The target is an HTH asnC-type domain-containing protein: MIDDLDRQIIDQLRVDGRRSFGEIGRSIGLSEASVRARFGRLQRQGVVQVVGMTDSVKLGEMEVHLAVRVHHMPVALVARELSRMPEVRYVASCVGPYDLIADVRCRDLGHLAELLTERVRRVNGVAHAEALTVLEVIKDSYLWAGFRELPAAPGERIIPP

The starting design is a 94-residue minibinder: GVKLLKETDDEIILEEDGVEVTHELDEATKEYAGMIKGELSVENYKKYGKIADEINKYLEKNGYDTKPLDAQMIIDDEEDPDEIYVFLRAKKRS

Predicted complex (target, then binder):
């Protein structure tokens, strides 16, 4: 169960994941220990995670979006098989022309071809999969989801990451 | 080697090892776009990559600046073959 104080902690971390528990506590009226305890619970429950983000294309990695249709198998089982592949960073079920979408990281096109033909194709229930190689990331939702992307309100400061 | 099958002001068609590269030349932008389509496999990826490299060498000798190869790969059910599209891009030097 997530209460209002938990939501306030999450909101602070959305602005800057490096905010200390002391800073958060001063902002919302809780002790540092209380914030730490709440964050620990939220993290164990999988509600929040603080990580560093990278641009894989600028690191020389191949970023690929995989769109999958599933036939004759529960979508959740196919999703689980895809999620076990180390190259797969993200898997979600969706409503639309595809049942699953996934973000994949590969070294190069040869690696992608092997992953698709030797791993993805062998998953029971994959009826169709398209791999779309990212040429350039124009906008990333993780990069614009924060106060720095909004007009400043009077008296507020926009703090870059 | 690479065989020239057709060349006009707005089209060039090349072949290597019996594999035809579908081509388009945009005179307004001086850009060349080529494509190899085939069945997806590790063997065919290596074959088409080698063919694309030979085509790029030909293009470079004939006044084009080439870009790194790119590809689209599709897995389908048993009724349709898996597909790979290898894309060649180049721009003619002025």

The site on the target centres on a helical stretch from L109 to R121 and a strand from A127 to T133. Residues numbered above 100 always belong to the target, and mutations are always in the binder. All structures and binding effects here are computed, not measured.

Each trial mutates the best design so far, called the template, and is compared with it. The first template is the starting design, which the prediction cannot place reliably on the target.

## Trial 1: L40→Y

Does tyrosine suit loop position 40, where leucine has no established contacts?

Result: Predicted affinity decreases. Neither version has a dependable pose, so contacts cannot explain why.

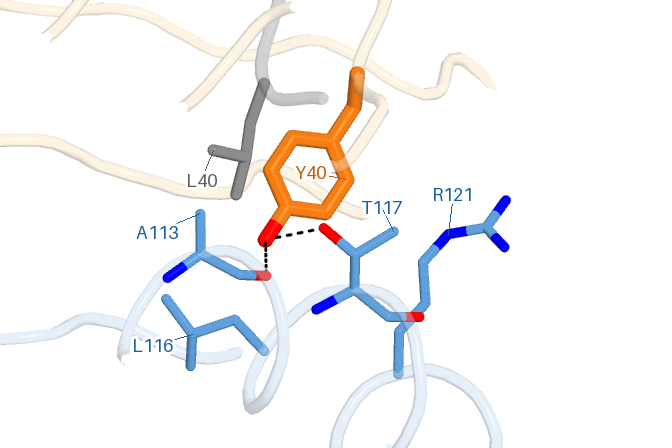
L40→Y near target A113, L116, T117 and R121, with the old side chain gray, the new one orange and target residues blue. The close-ups each come from a single predicted structure, whose polar contacts are dashed; the text goes by what most predictions agree on, which may be fewer bonds.

## Trial 2: M73→F

What if the strand residue M73, also without known partners, becomes a stiffer, aromatic phenylalanine?

Result: The variant ranks worse. Its placement stays uncertain, as does the cause.

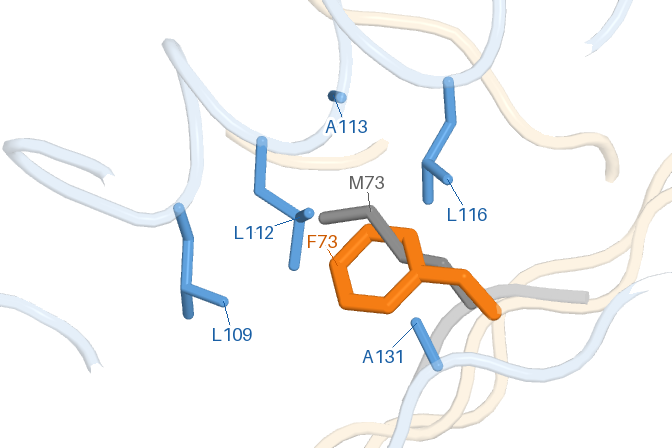
M73→F with target L109, L112, A113, L116 and A131.

## Trial 3: V42→S

V42 sits in the binder's helix, with no contacts yet assigned. How does a small, polar serine fare?

Result: The ranking is about the same. No reliable pose emerges, and the template keeps valine.

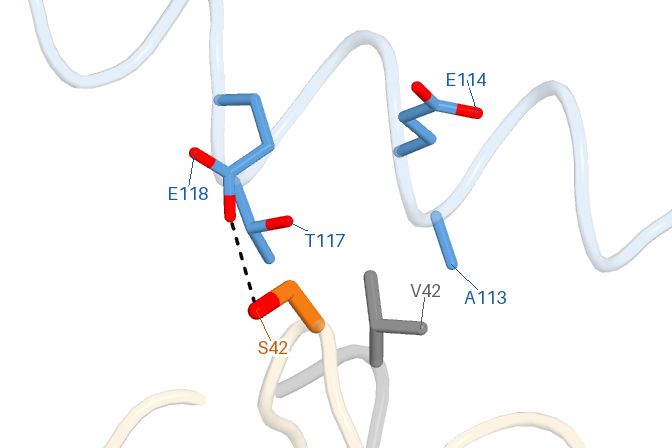
V42→S beside target A113, E114, T117 and E118.

## Trial 4: V42→I

What about replacing the same valine with isoleucine, one carbon larger?

Result: Predicted affinity increases, and V42→I enters the template. The binder now has a credible pose, with I42 against target A113 and E114. The extra nonpolar reach may let it meet the target helix where valine and serine fall short.

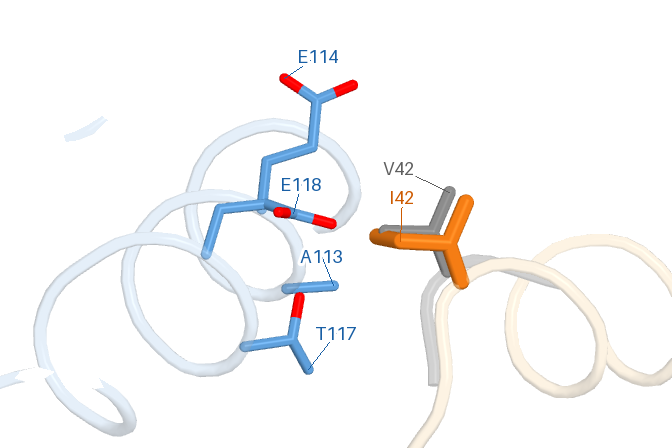
V42→I beside target A113, E114, T117 and E118.

## Trial 5: I74→V

On the binder strand that pairs with the target, I74 rests against E130. What does shortening it to valine do?

Result: The mutation is predicted to weaken binding. The pose becomes uncertain, perhaps because valine covers less of the glutamate's carbon chain.

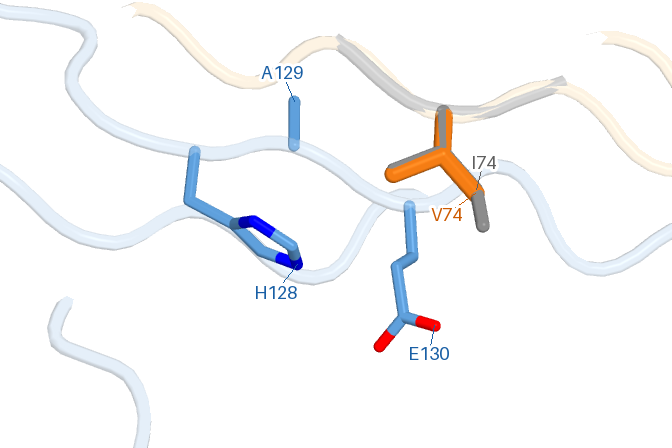
I74→V with target H128, A129 and E130.

## Trial 6: Y45→A and D70→G

The helix residue Y45 lies against target L109, G110 and A113 and hydrogen-bonds to the G110 backbone. The strand residue D70 grazes L109 and L135. What happens when both shrink, to alanine and glycine respectively?

Result: The pair comes out far behind in the prediction, with no trustworthy pose. Lost tyrosine contacts or a strand loosened by glycine could be responsible; this trial cannot separate them.

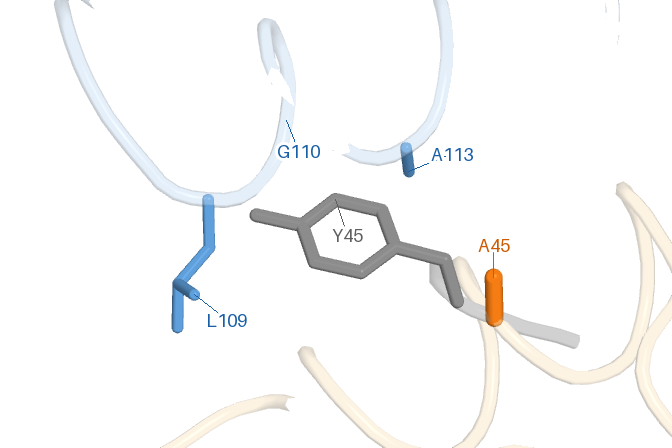
Y45→A, laid onto the earlier design's pose, with target L109, G110 and A113.

## Trial 7: D76→H and D82→Q

The strand residue D76 hydrogen-bonds to target H128, and the loop residue D82 forms a salt bridge with R121. How do histidine and glutamine compare?

Result: Predicted affinity decreases sharply, and the binder loses its defined placement. Removing negative charge near R121 is a plausible cause, though neither mutation is tested alone.

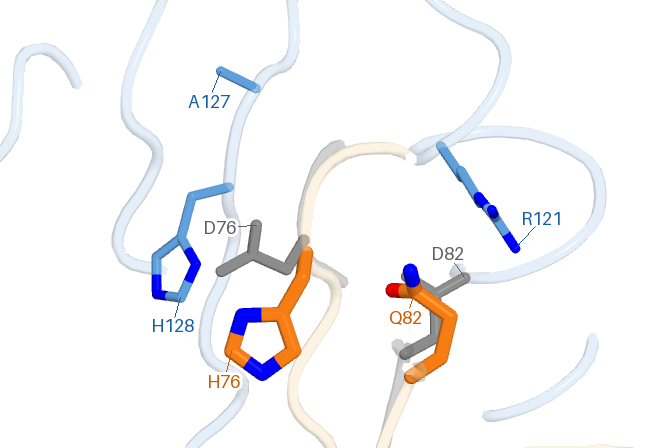
D76→H and D82→Q with target R121, A127 and H128.

## Trial 8: I75→V

The strand residue I75 nestles against target L116, V120 and R121, while its backbone hydrogen-bonds to that of A129. How does valine do here?

Result: It ranks far worse, without a settled pose. Valine can make the same backbone bond, so the likelier loss is side-chain packing against the target helix.

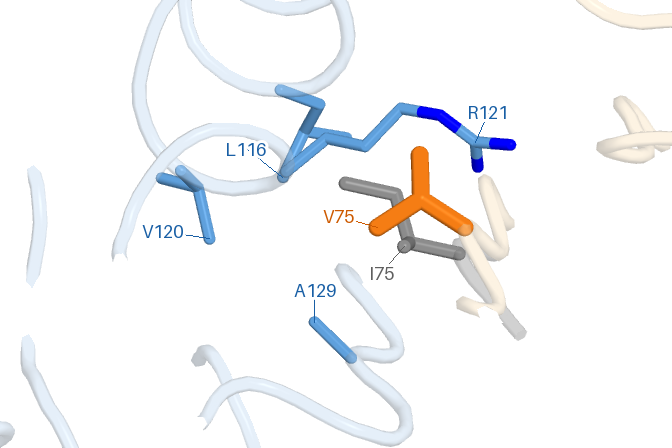
I75→V among target L116, V120, R121 and A129.

## Trial 9: L69→V and E78→Q

In the binder's loops, L69 brushes target L109 and E78 hydrogen-bonds to target H71. What follows from shortening the first and neutralizing the second?

Result: Together they are predicted to impair binding severely, and the pose is no longer reliable. Reduced nonpolar reach or an altered polar contact might each contribute.

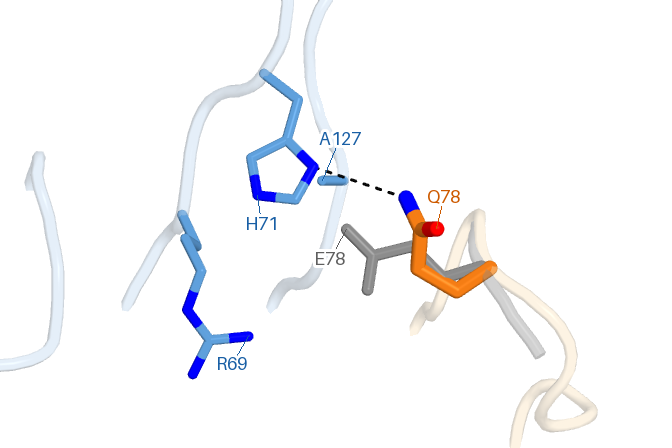
E78→Q with target R69, H71 and A127.

## Trial 10: A71→S

The binder's strand residue A71 touches target L109, and its backbone hydrogen-bonds to T133. What does adding a hydroxyl do?

Result: Predicted affinity decreases greatly, and no clear pose remains. A polar group beside leucine may give up water without finding a replacement partner.

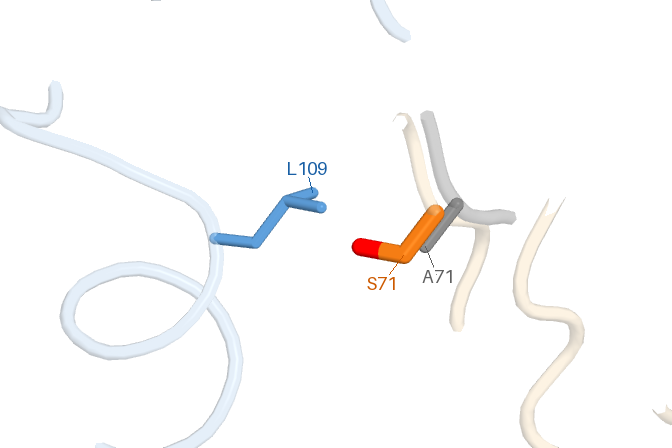
A71→S, laid onto the earlier design's pose, with target L109.

## Trial 11: I75→T

Does threonine, branched like isoleucine but smaller and polar, suit I75's place against target L116, V120 and R121?

Result: The variant falls far behind in the prediction and cannot be placed with confidence. Taken with valine, this suggests that the spot needs substantial nonpolar bulk.

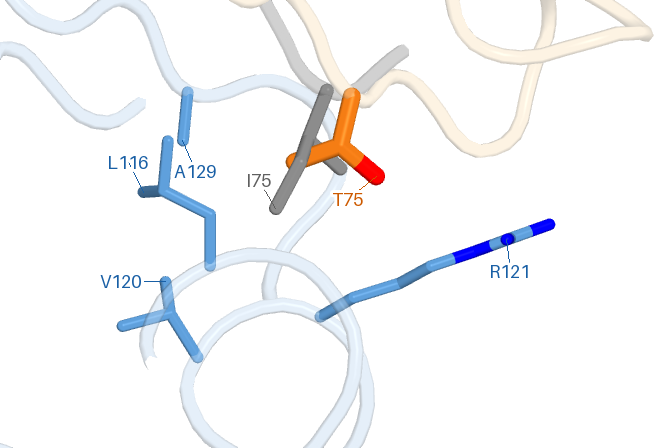
I75→T among target L116, V120, R121 and A129.

## Trial 12: Y58→F

The helix residue Y58 makes no consistent contact with the target. Does removing its hydroxyl matter?

Result: Predicted binding is essentially unchanged, and tyrosine stays. Phenylalanine also lacks a lasting target contact, which probably explains the tie.

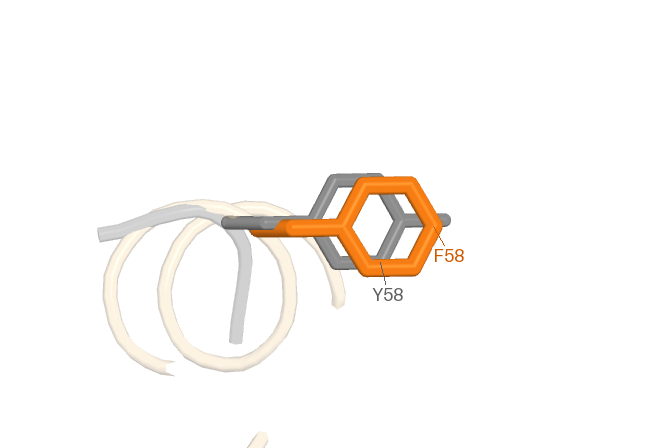
Y58→F, with no target residue close enough to draw.

## Trial 13: Y45→A

Y45 still contacts target L109, G110 and A113. What does alanine do there when binder D70 is left intact?

Result: The mutation is predicted to strengthen binding greatly and joins the template. A45 sits against L109. Binder L40, K46 and P68 gain contacts with target A113, G110 and L135 respectively, while binder E78 loses its hydrogen bond to target H71.

Removing the bulky ring may let the surfaces settle closer. The setback in trial 6 now points to D70→G, alone or in combination with the alanine.

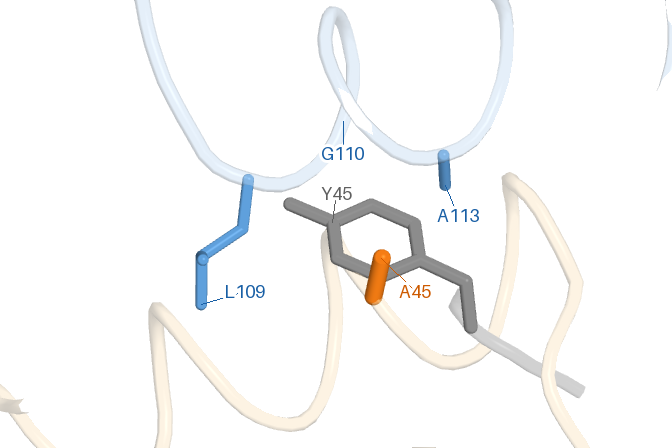
Y45→A with target L109, G110 and A113.

## Trial 14: I74→L

I74 leans on target E130. How does leucine, equal in size but differently branched, compare?

Result: The two rank about level, so isoleucine stays. L74 keeps the E130 contact, the binder's I75 backbone gains a hydrogen bond to H128, and binder V86 meets L109. Given valine's earlier result, size may matter more here than branching.

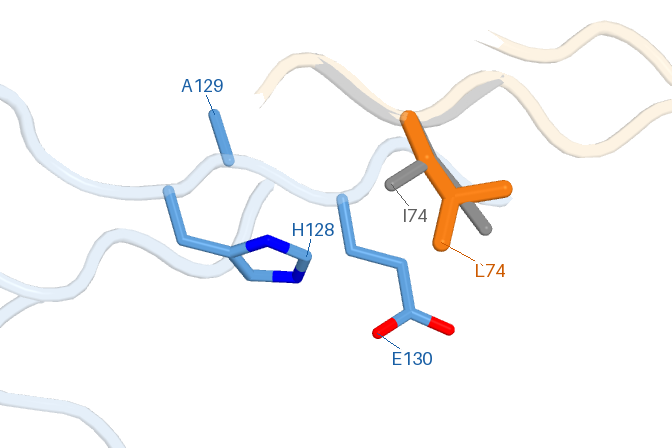
I74→L with target H128, A129 and E130.

## Trial 15: G49→Q and D70→S

In the current template, the helix residue G49 only skims target L109, and D70 lightly touches T133. What do glutamine and serine bring?

Result: The pair comes out ahead in the prediction, and both are kept. Q49 lies against L109 and hydrogen-bonds to its backbone, while S70 grazes T133 and L135. Binder V86 gains contact with L109, and binder P68 loses L135. Glutamine's carbon chain and amide tip offer a plausible explanation, but neither mutation's share is isolated.

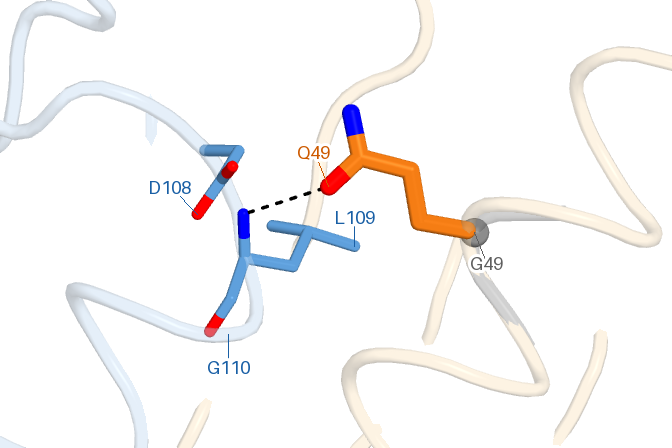
G49→Q with target D108, L109 and G110.

## Trial 16: F87→L

F87, on the binder's next strand, has no persistent target partner. Does trading its ring for leucine make a difference?

Result: Predicted affinity holds roughly steady, and the template is unchanged. Leucine finds no regular partner either, so the position probably contributes little to the interface.

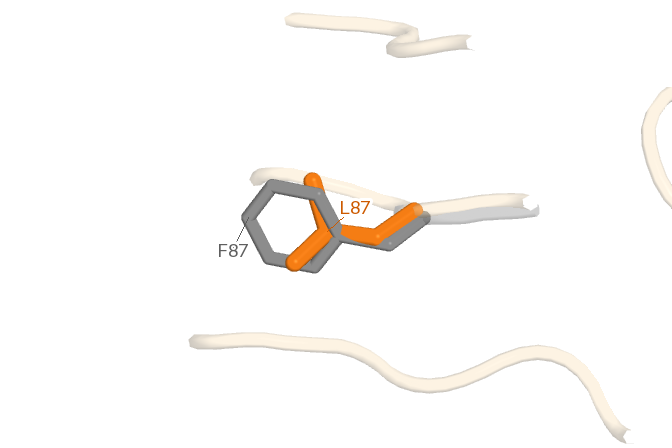
F87→L, with no target residue near enough to show.

## What the predictions favor

The best design carries V42→I, Y45→A, G49→Q and D70→S, and ranks far better than the start, with a confidently predicted interface: GVKLLKETDDEIILEEDGVEVTHELDEATKEYAGMIKGELSIENAKKYQKIADEINKYLEKNGYDTKPLSAQMIIDDEEDPDEIYVFLRAKKRS

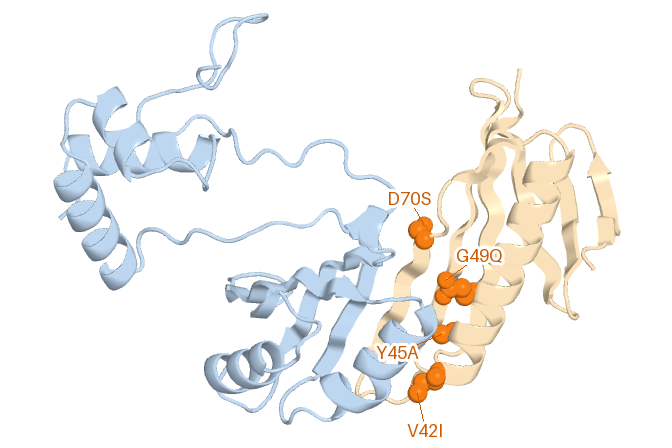
The whole final complex, with the target pale blue, the binder pale orange and side chains that differ from the start as orange spheres.

The predictions favor a binder that pairs a strand with the target's strand while covering the neighbouring helix. Binder A71, M73, I75 and D77 make backbone hydrogen bonds with target T133, A131, A129 and A127 respectively. The first three also present nonpolar side chains to the helix: a small alanine against L109, a flexible methionine among L109, L112, A113 and L116, and a full-sized isoleucine against L116 and R121. On the strand's other face, binder Q72 hydrogen-bonds to E130, and position 74 accepts isoleucine or leucine.

On the binder's helix, the preferred residues are isoleucine at 42, a small alanine at 45, and glutamine at 49, the last tested only alongside S70. Target L109 is a hub, surrounded by binder A45, Q49, L69, A71, M73 and V86. Toward the other end of the site, the models favor keeping the acidic pair D76 and D82 near target H128 and R121.

The changes to avoid, by these predictions, are aromatic replacements at 40 and 73, serine at 71, and shorter side chains at 74 and especially 75. Glycine at 70 is suspect, as is combining L69→V with E78→Q. Conservative swaps at 58 and 87, which lack steady target contacts, offer no predicted gain.